# Designing a nanobody against a DUF732 protein

The target is a DUF732 domain-containing protein from *Mycolicibacterium rhodesiae*. Its site combines helical residues, a mix of hydrophobic, polar and charged, with loops that include the N-terminus.

Target sequence: MVALVAVTAAGTAHADVDPTSYYDDLRSWGDFQVDASNENYFLSLASIVCNMENAGISGSDIGDYIARRESLTNRQGSRIQLSASIYICTQLHPNLLAPGH

Starting nanobody: QVQLVESGGGSVQAGGSLRLSCAASGSIDYLGTMGWFRQAPGKEREGVAALNLSDGSTYYANSVKGRFTVSLDNAKNTVYLQMNSLKPEDTALYYCAADFGPAPRPIRESQFLYWGQGTQVTVSA

The predicted pose of the binder on its target:
């Protein structure tokens, strides 16, 4: 019941999440072209990463899943997992898992 | 780990109704989507309906719009598929599926991490 939905709305519902470093890190590897036309796509992948982290899934399993889900290379999946974990998930506070949310 | 258990399948005559249930357990607090797929003999598995668990938005395949409704009982961690006005072409093995992300449209099998065992729905003419 933690509203990590907020990660998919990170540019809107959680105004204090700044994805700039995440996008820059993705660009730095040369594996991705991140621009205004696809920023929302990459942010949605970050939300998957953060939700899976909160569910206790290992980083390597998350990366493998992203790669399979999005038909990306394993390197690309790992890159998204790591960049999102460092630059998006660290900005999110665990929501209080309020019973009854 | 997430476990999904479907129930509610069975045989019904055309025009009838069934309600499928999918009970979710395990590490479910951060699931983003739950949905339903079906597979008829000799056909590819196709997306039927999905529910975004964060905002309540829904997706339906065109072949079931107006007849099927997906809903959530959050207290029971259970997603339902109400199937009305059933037709013989709805005969299939129905699977519940779940994922941590939002469901794109149309929903695709590869975008779901967890799957139930399936429940059979048979609609006779």
């Amino acid at each position: 019941m933690v509203a990590l939905v907020a990660v998919t709305a990170a540019g809107t519902a959680h105004a204090d999440v700044d994805p700039t470093s995440y996008y820059d890190d993705l660009r730095s590897w040369g594996d991705f072209q991140v621009d205004a036309s696809n920023e929302n796509y990459f942010l949605s992948l970050a939300s998957i990463v953060c939700n899976m982290e909160n569910a206790g899934i290992s980083g390597s399993d998350i990366g493998d899943y992203i790669a399979r889900r999005e038909s990306l290379t394993n390197r690309q999946g790992s890159r998204i997992q790591l960049s999102a974990s460092i630059y998006i998930c660290t900005q999110l506070h665990p929501n209080l898992l309020a019973p009854g949310h | 780990q997430v476990q999904l258990v479907e129930s509610g399948g069975g045989s019904v005559q055309a025009g009838g109704s069934l309600r499928l249930s999918c009970a979710a357990s395990g590490s479910i607090d951060y699931l983003g989507t739950m949905g339903w797929f079906r597979q008829a003999p000799g056909k590819e598995r196709e997306g039927v309906a999905a529910l975004n668990l964060s905002d309540g938005s829904t997706y339906y395949a065109n072949s079931v719009k107006g007849r099927f409704t997906v809903s959530l009982d959050n207290a029971k961690n259970t997603v339902y598929l109400q199937m009305n006005s059933l037709k013989p072409e709805d005969t299939a093995l129905y699977y519940c599926a779940a994922d941590f992300g939002p469901a794109p449209r149309p929903i695709r099998e590869s975008q779901f991490l967890y799957w139930g065992q399936g429940t059979q729905v048979t609609v006779s003419a």

Every structure and binding outcome here comes from computational prediction, not measurement. Numbering is sequential along each chain rather than by an antibody scheme. Each variant is made from and compared with the parent, the best design so far. The first parent is the starting nanobody, which has no reliable pose on the target.

## 1. Y30→W/S110→R

What does Y30→W/S110→R do for the starting nanobody?

Predicted affinity rises sharply, and both mutations are kept. A definite pose emerges: W30 in CDR1 lies against target N51 and N54, while R110 in CDR3 hydrogen-bonds to target S71 and the R68 backbone. The broader ring and the longer hydrogen-bond donor may both help, but their effects are not separated.

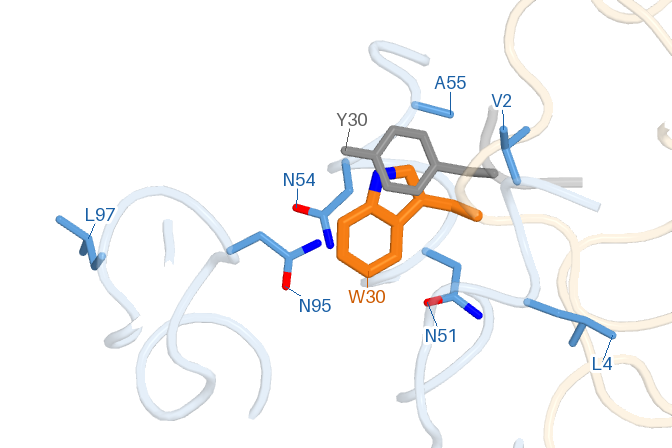
Y30→W near target N51 and N54, with the old side chain gray, the new one orange and target residues blue. These views use one predicted model apiece and draw its polar contacts as dashes; the text goes by what most predictions agree on, which may be fewer bonds.

## 2. F100→D

How does F100→D in CDR3 fare?

It brings a large predicted loss. The parent's F100 nestles against target N51, M52, A55 and I57, and its backbone hydrogen-bonds to N51. With aspartate the pose becomes uncertain, probably because a short, charged side chain suits this mostly hydrophobic patch poorly.

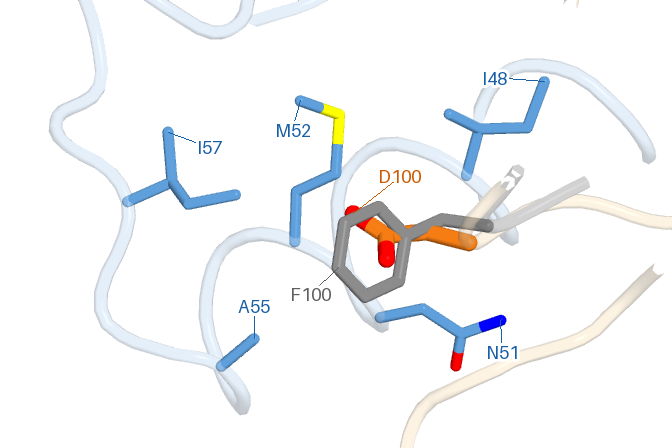
F100→D laid onto the parent's pose, beside target N51, M52, A55 and I57.

## 3. L53→D/D99→T/F112→L

What follows from L53→D/D99→T/F112→L?

Predicted affinity is far lower, and no dependable pose remains. In the parent, D99 forms a salt bridge with target R69 and both touches and hydrogen-bonds to target Y65. The F112 backbone also bonds to that tyrosine, while L53 in CDR2 only grazes target L4. Losing the salt bridge is a plausible cause, though not isolated here.

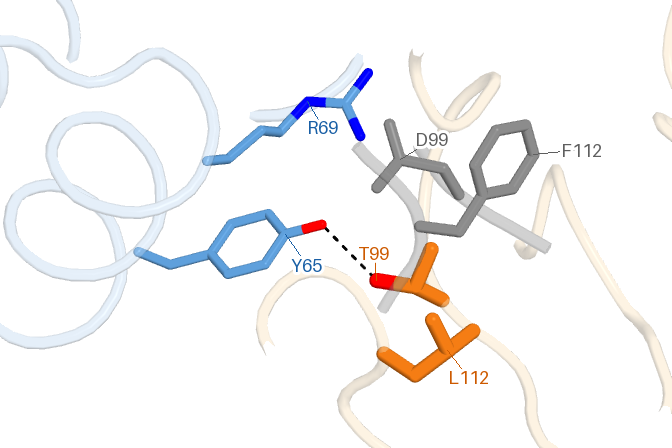
D99→T/F112→L with target Y65 and R69.

## 4. G32→Q

What is the effect of G32→Q in CDR1?

Predicted affinity increases, and Q32 joins the parent. Glycine makes no lasting contact, whereas glutamine's amide reaches target N51 with a hydrogen bond. This apparently outweighs two lost contacts: binder L72 against target M1, and the binder Q111 backbone bond to target Y65.

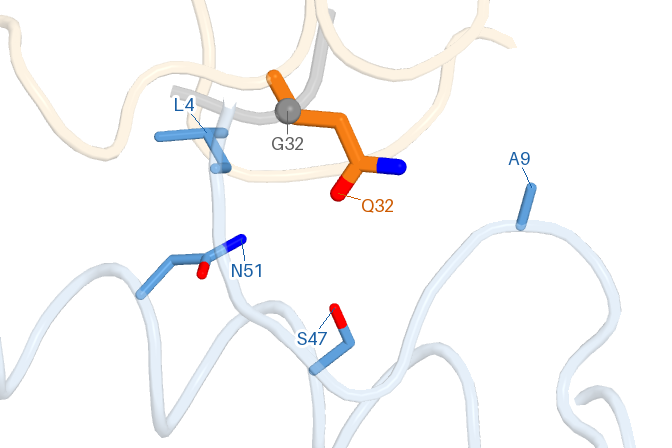
G32→Q near target S47 and N51.

## 5. S27→F

How does the design respond to S27→F in CDR1?

Predicted affinity falls. Like serine, phenylalanine merely brushes target A55, so the ring finds little to bury. Elsewhere, binder R110 gains a backbone hydrogen bond to target R68, but W30 loses contact with target L4, which may contribute to the decline.

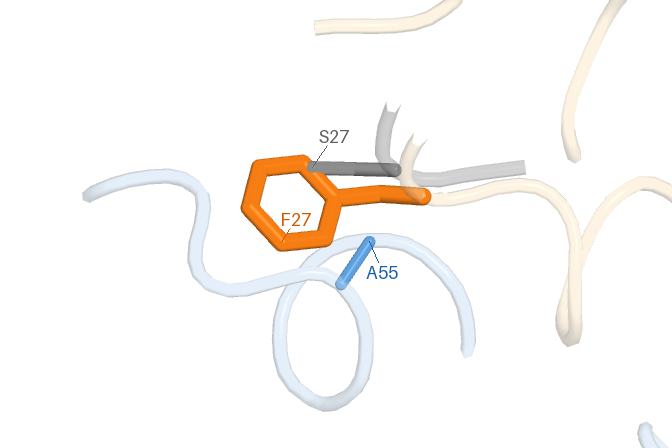
S27→F beside target A55.

## 6. D99→T

What happens with D99→T alone?

The predicted loss is large. Threonine retains the hydrogen bond to target Y65 but gives up packing against it and the salt bridge with target R69. The pose shifts, and new contacts from binder R110 to target R68 and R69 do not compensate. Negative charge seems important at this CDR3 position, and its removal could be enough to explain variant 3.

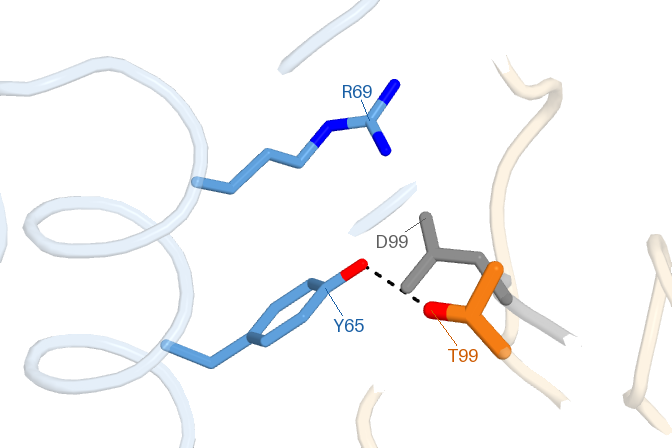
D99→T with target Y65 and R69.

## 7. G101→N

Where does G101→N in CDR3 lead?

Predicted affinity decreases steeply. Glycine only skims target I48 and R69, yet the asparagine variant cannot be placed reliably. Contacts alone do not explain this; the loop may need glycine's small size or backbone freedom.

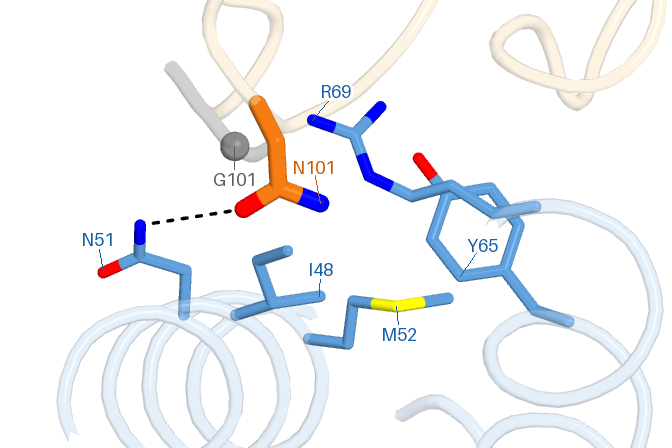
G101→N near target I48, Y65 and R69.

## 8. W30→T/L113→M

How does W30→T/L113→M compare with the parent?

Predicted affinity is lower. T30 still meets target N51 and N54 and adds a hydrogen bond to the N51 backbone, but lacks tryptophan's contact with target L4. In CDR3, M113 keeps leucine's contacts with target Y65 and also reaches M52 and I57. Losing the large ring may outweigh these additions, although neither mutation is tested alone.

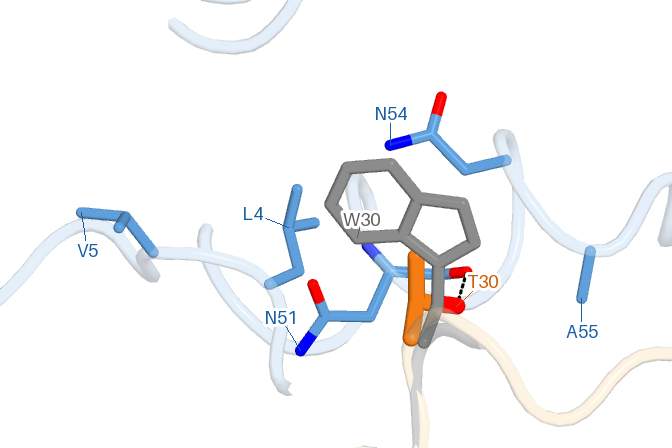
W30→T near target L4, N51 and N54.

## 9. N52→R/F100→S/F112→L

What comes of N52→R/F100→S/F112→L?

A large predicted loss results, with no trustworthy pose. The parent's N52 in CDR2 has no stable contact, and F112 sits at the fringe of target Y65 and R68. Given variant 2, removing the F100 ring from its hydrophobic patch is the likeliest cause.

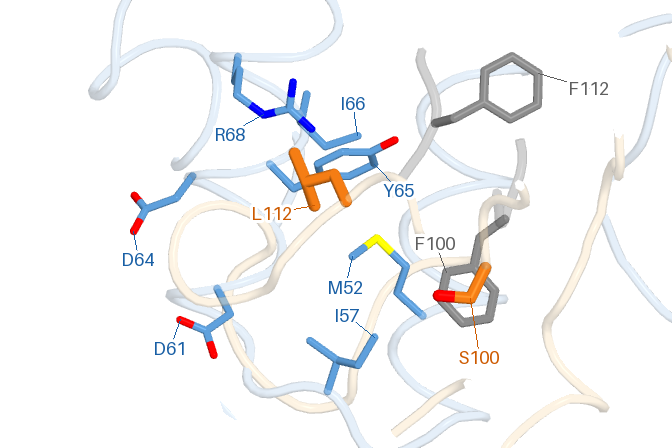
F100→S/F112→L laid onto the parent's pose, near target M52, I57, Y65 and R68.

## 10. L113→Y

What does L113→Y do?

It yields a predicted gain and is carried forward. Tyrosine preserves leucine's packing and backbone hydrogen bond with target Y65 while extending to target M52 and I57. The backbones of binder Q111 and F112 also gain bonds to Y65, suggesting that the larger ring seats this stretch of CDR3 more snugly.

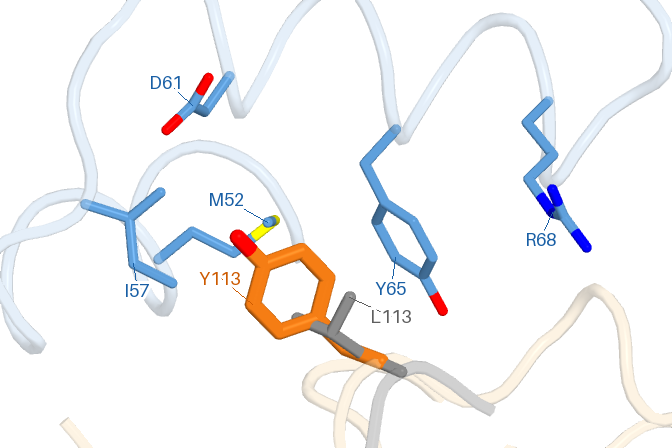
L113→Y among target M52, I57 and Y65.

## 11. I28→T

How does I28→T in CDR1 turn out?

Predicted affinity is essentially unchanged, so the parent stays. Isoleucine rests against target M1, which threonine hardly reaches. Binder S27 and L53 also lose contact with target A55 and M1, respectively, so these contacts seem to matter little.

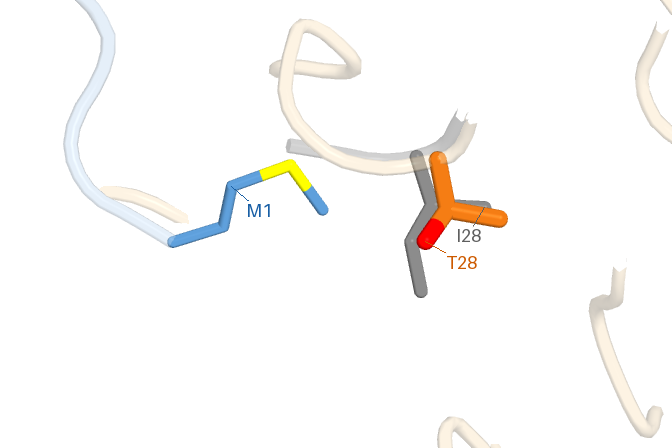
I28→T beside target M1.

## 12. F100→V

What is the result of F100→V?

Predicted affinity falls sharply, and the pose is no longer well defined. Valine is hydrophobic, but probably too short to span target N51, M52, A55 and I57 as phenylalanine does. Alongside aspartate and serine, it suggests that size and shape matter as well as hydrophobicity.

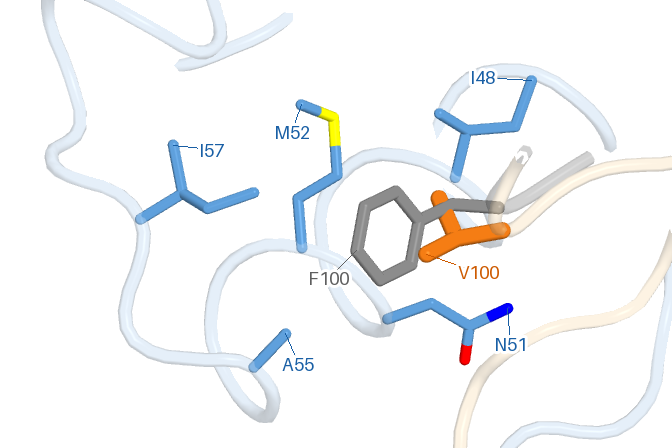
F100→V near target N51, M52, A55 and I57.

## 13. I28→T/P102→E/Q111→Y

How does I28→T/P102→E/Q111→Y fare?

Predicted affinity is higher, and all three mutations pass to the parent. T28 loses isoleucine's contact with target M1. In CDR3, E102 keeps proline's backbone hydrogen bond to target R69, while Y111, like glutamine, lies against R69 and bonds through its backbone to target Y65.

These contacts do not explain the gain. Since I28→T alone is neutral, the CDR3 pair is the likelier source, perhaps because an acid and an aromatic ring both suit a neighboring arginine.

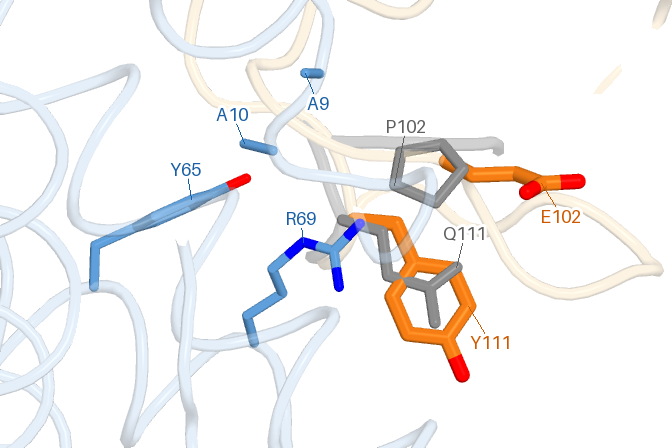
P102→E/Q111→Y with target Y65 and R69.

## 14. W30→F

What happens with W30→F?

Predicted affinity holds about level, and the parent retains tryptophan. The pose shifts and contact with target A6 disappears, but phenylalanine still covers target N51 and N54. A smaller aromatic ring appears sufficient.

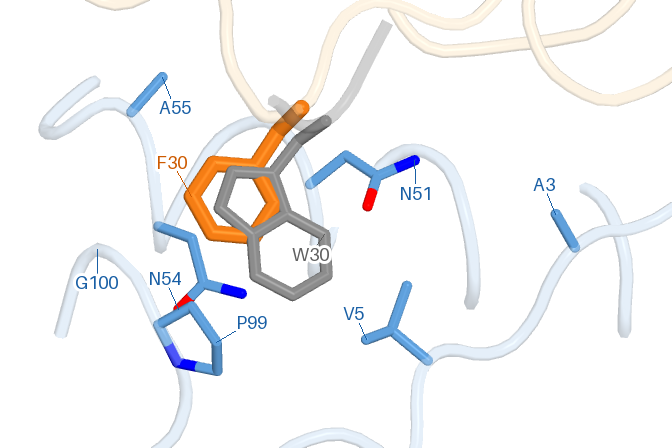
W30→F near target N51 and N54.

## 15. S27→A/R110→W/Y114→F

What is the effect of S27→A/R110→W/Y114→F?

Predicted affinity decreases greatly. W110 leans on target R69 but loses arginine's hydrogen bond to target S71. A27 makes fuller contact with target A55 than serine does, and F114 in CDR3, like tyrosine, only grazes target I57. Replacing arginine is the main suspect, though no variant isolates it.

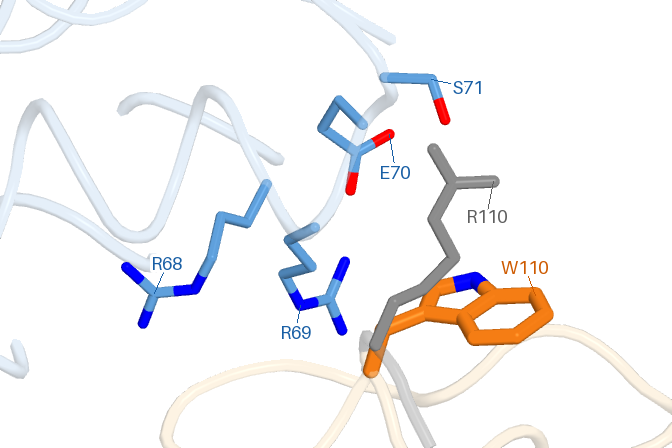
R110→W beside target R68, R69, E70 and S71.

## 16. W30→Y/Y113→L

Where does W30→Y/Y113→L lead?

Restoring these starting residues gives a predicted loss. Y30 keeps contact with target N51 and N54 but not A6, and L113 no longer reaches target M52 and I57. The pose shifts, and binder Y111 and F112 lose their backbone bonds to target Y65. Variants 10 and 14 point to position 113 as the likelier cause.

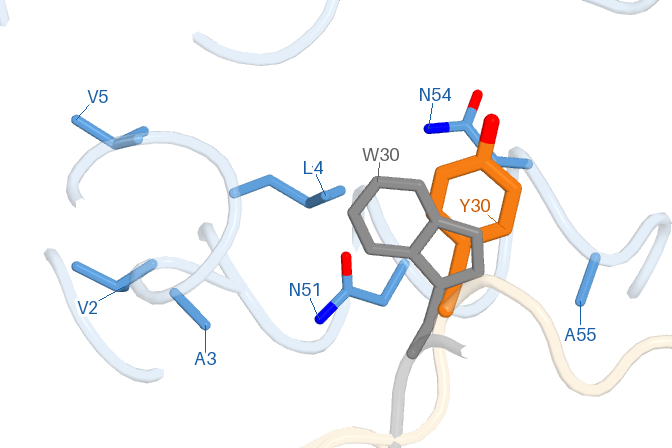
W30→Y near target N51 and N54.

## What this target wants from a binder

Variant 13 is the best overall, with a confidently modelled interface and far higher predicted affinity than the start. It carries I28→T/Y30→W/G32→Q/P102→E/S110→R/Q111→Y/L113→Y.

Final nanobody: QVQLVESGGGSVQAGGSLRLSCAASGSTDWLQTMGWFRQAPGKEREGVAALNLSDGSTYYANSVKGRFTVSLDNAKNTVYLQMNSLKPEDTALYYCAADFGEAPRPIRERYFYYWGQGTQVTVSA

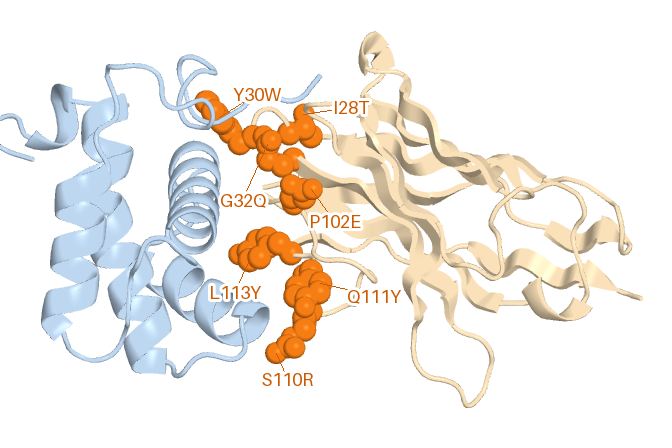
The final complex, with the target pale blue, the binder pale orange and side chains that differ from the start as orange spheres.

The predictions favor an interface led by CDR3. Aromatic F100 and Y113 cover target M52 and I57, acidic D99 pairs with target R69, and the backbone of binder residues 111–113 hydrogen-bonds to target Y65. R110, which reaches target S71, is also favored, as are E102 and Y111 beside target R69, though only combined mutations support these three. In CDR1, the predictions favor tryptophan or phenylalanine at 30, against target N51 and N54, and glutamine over glycine at 32.

They argue against shrinking F100, removing the charge of D99, replacing G101 with asparagine or placing phenylalanine at 27, and probably against trading R110 for tryptophan.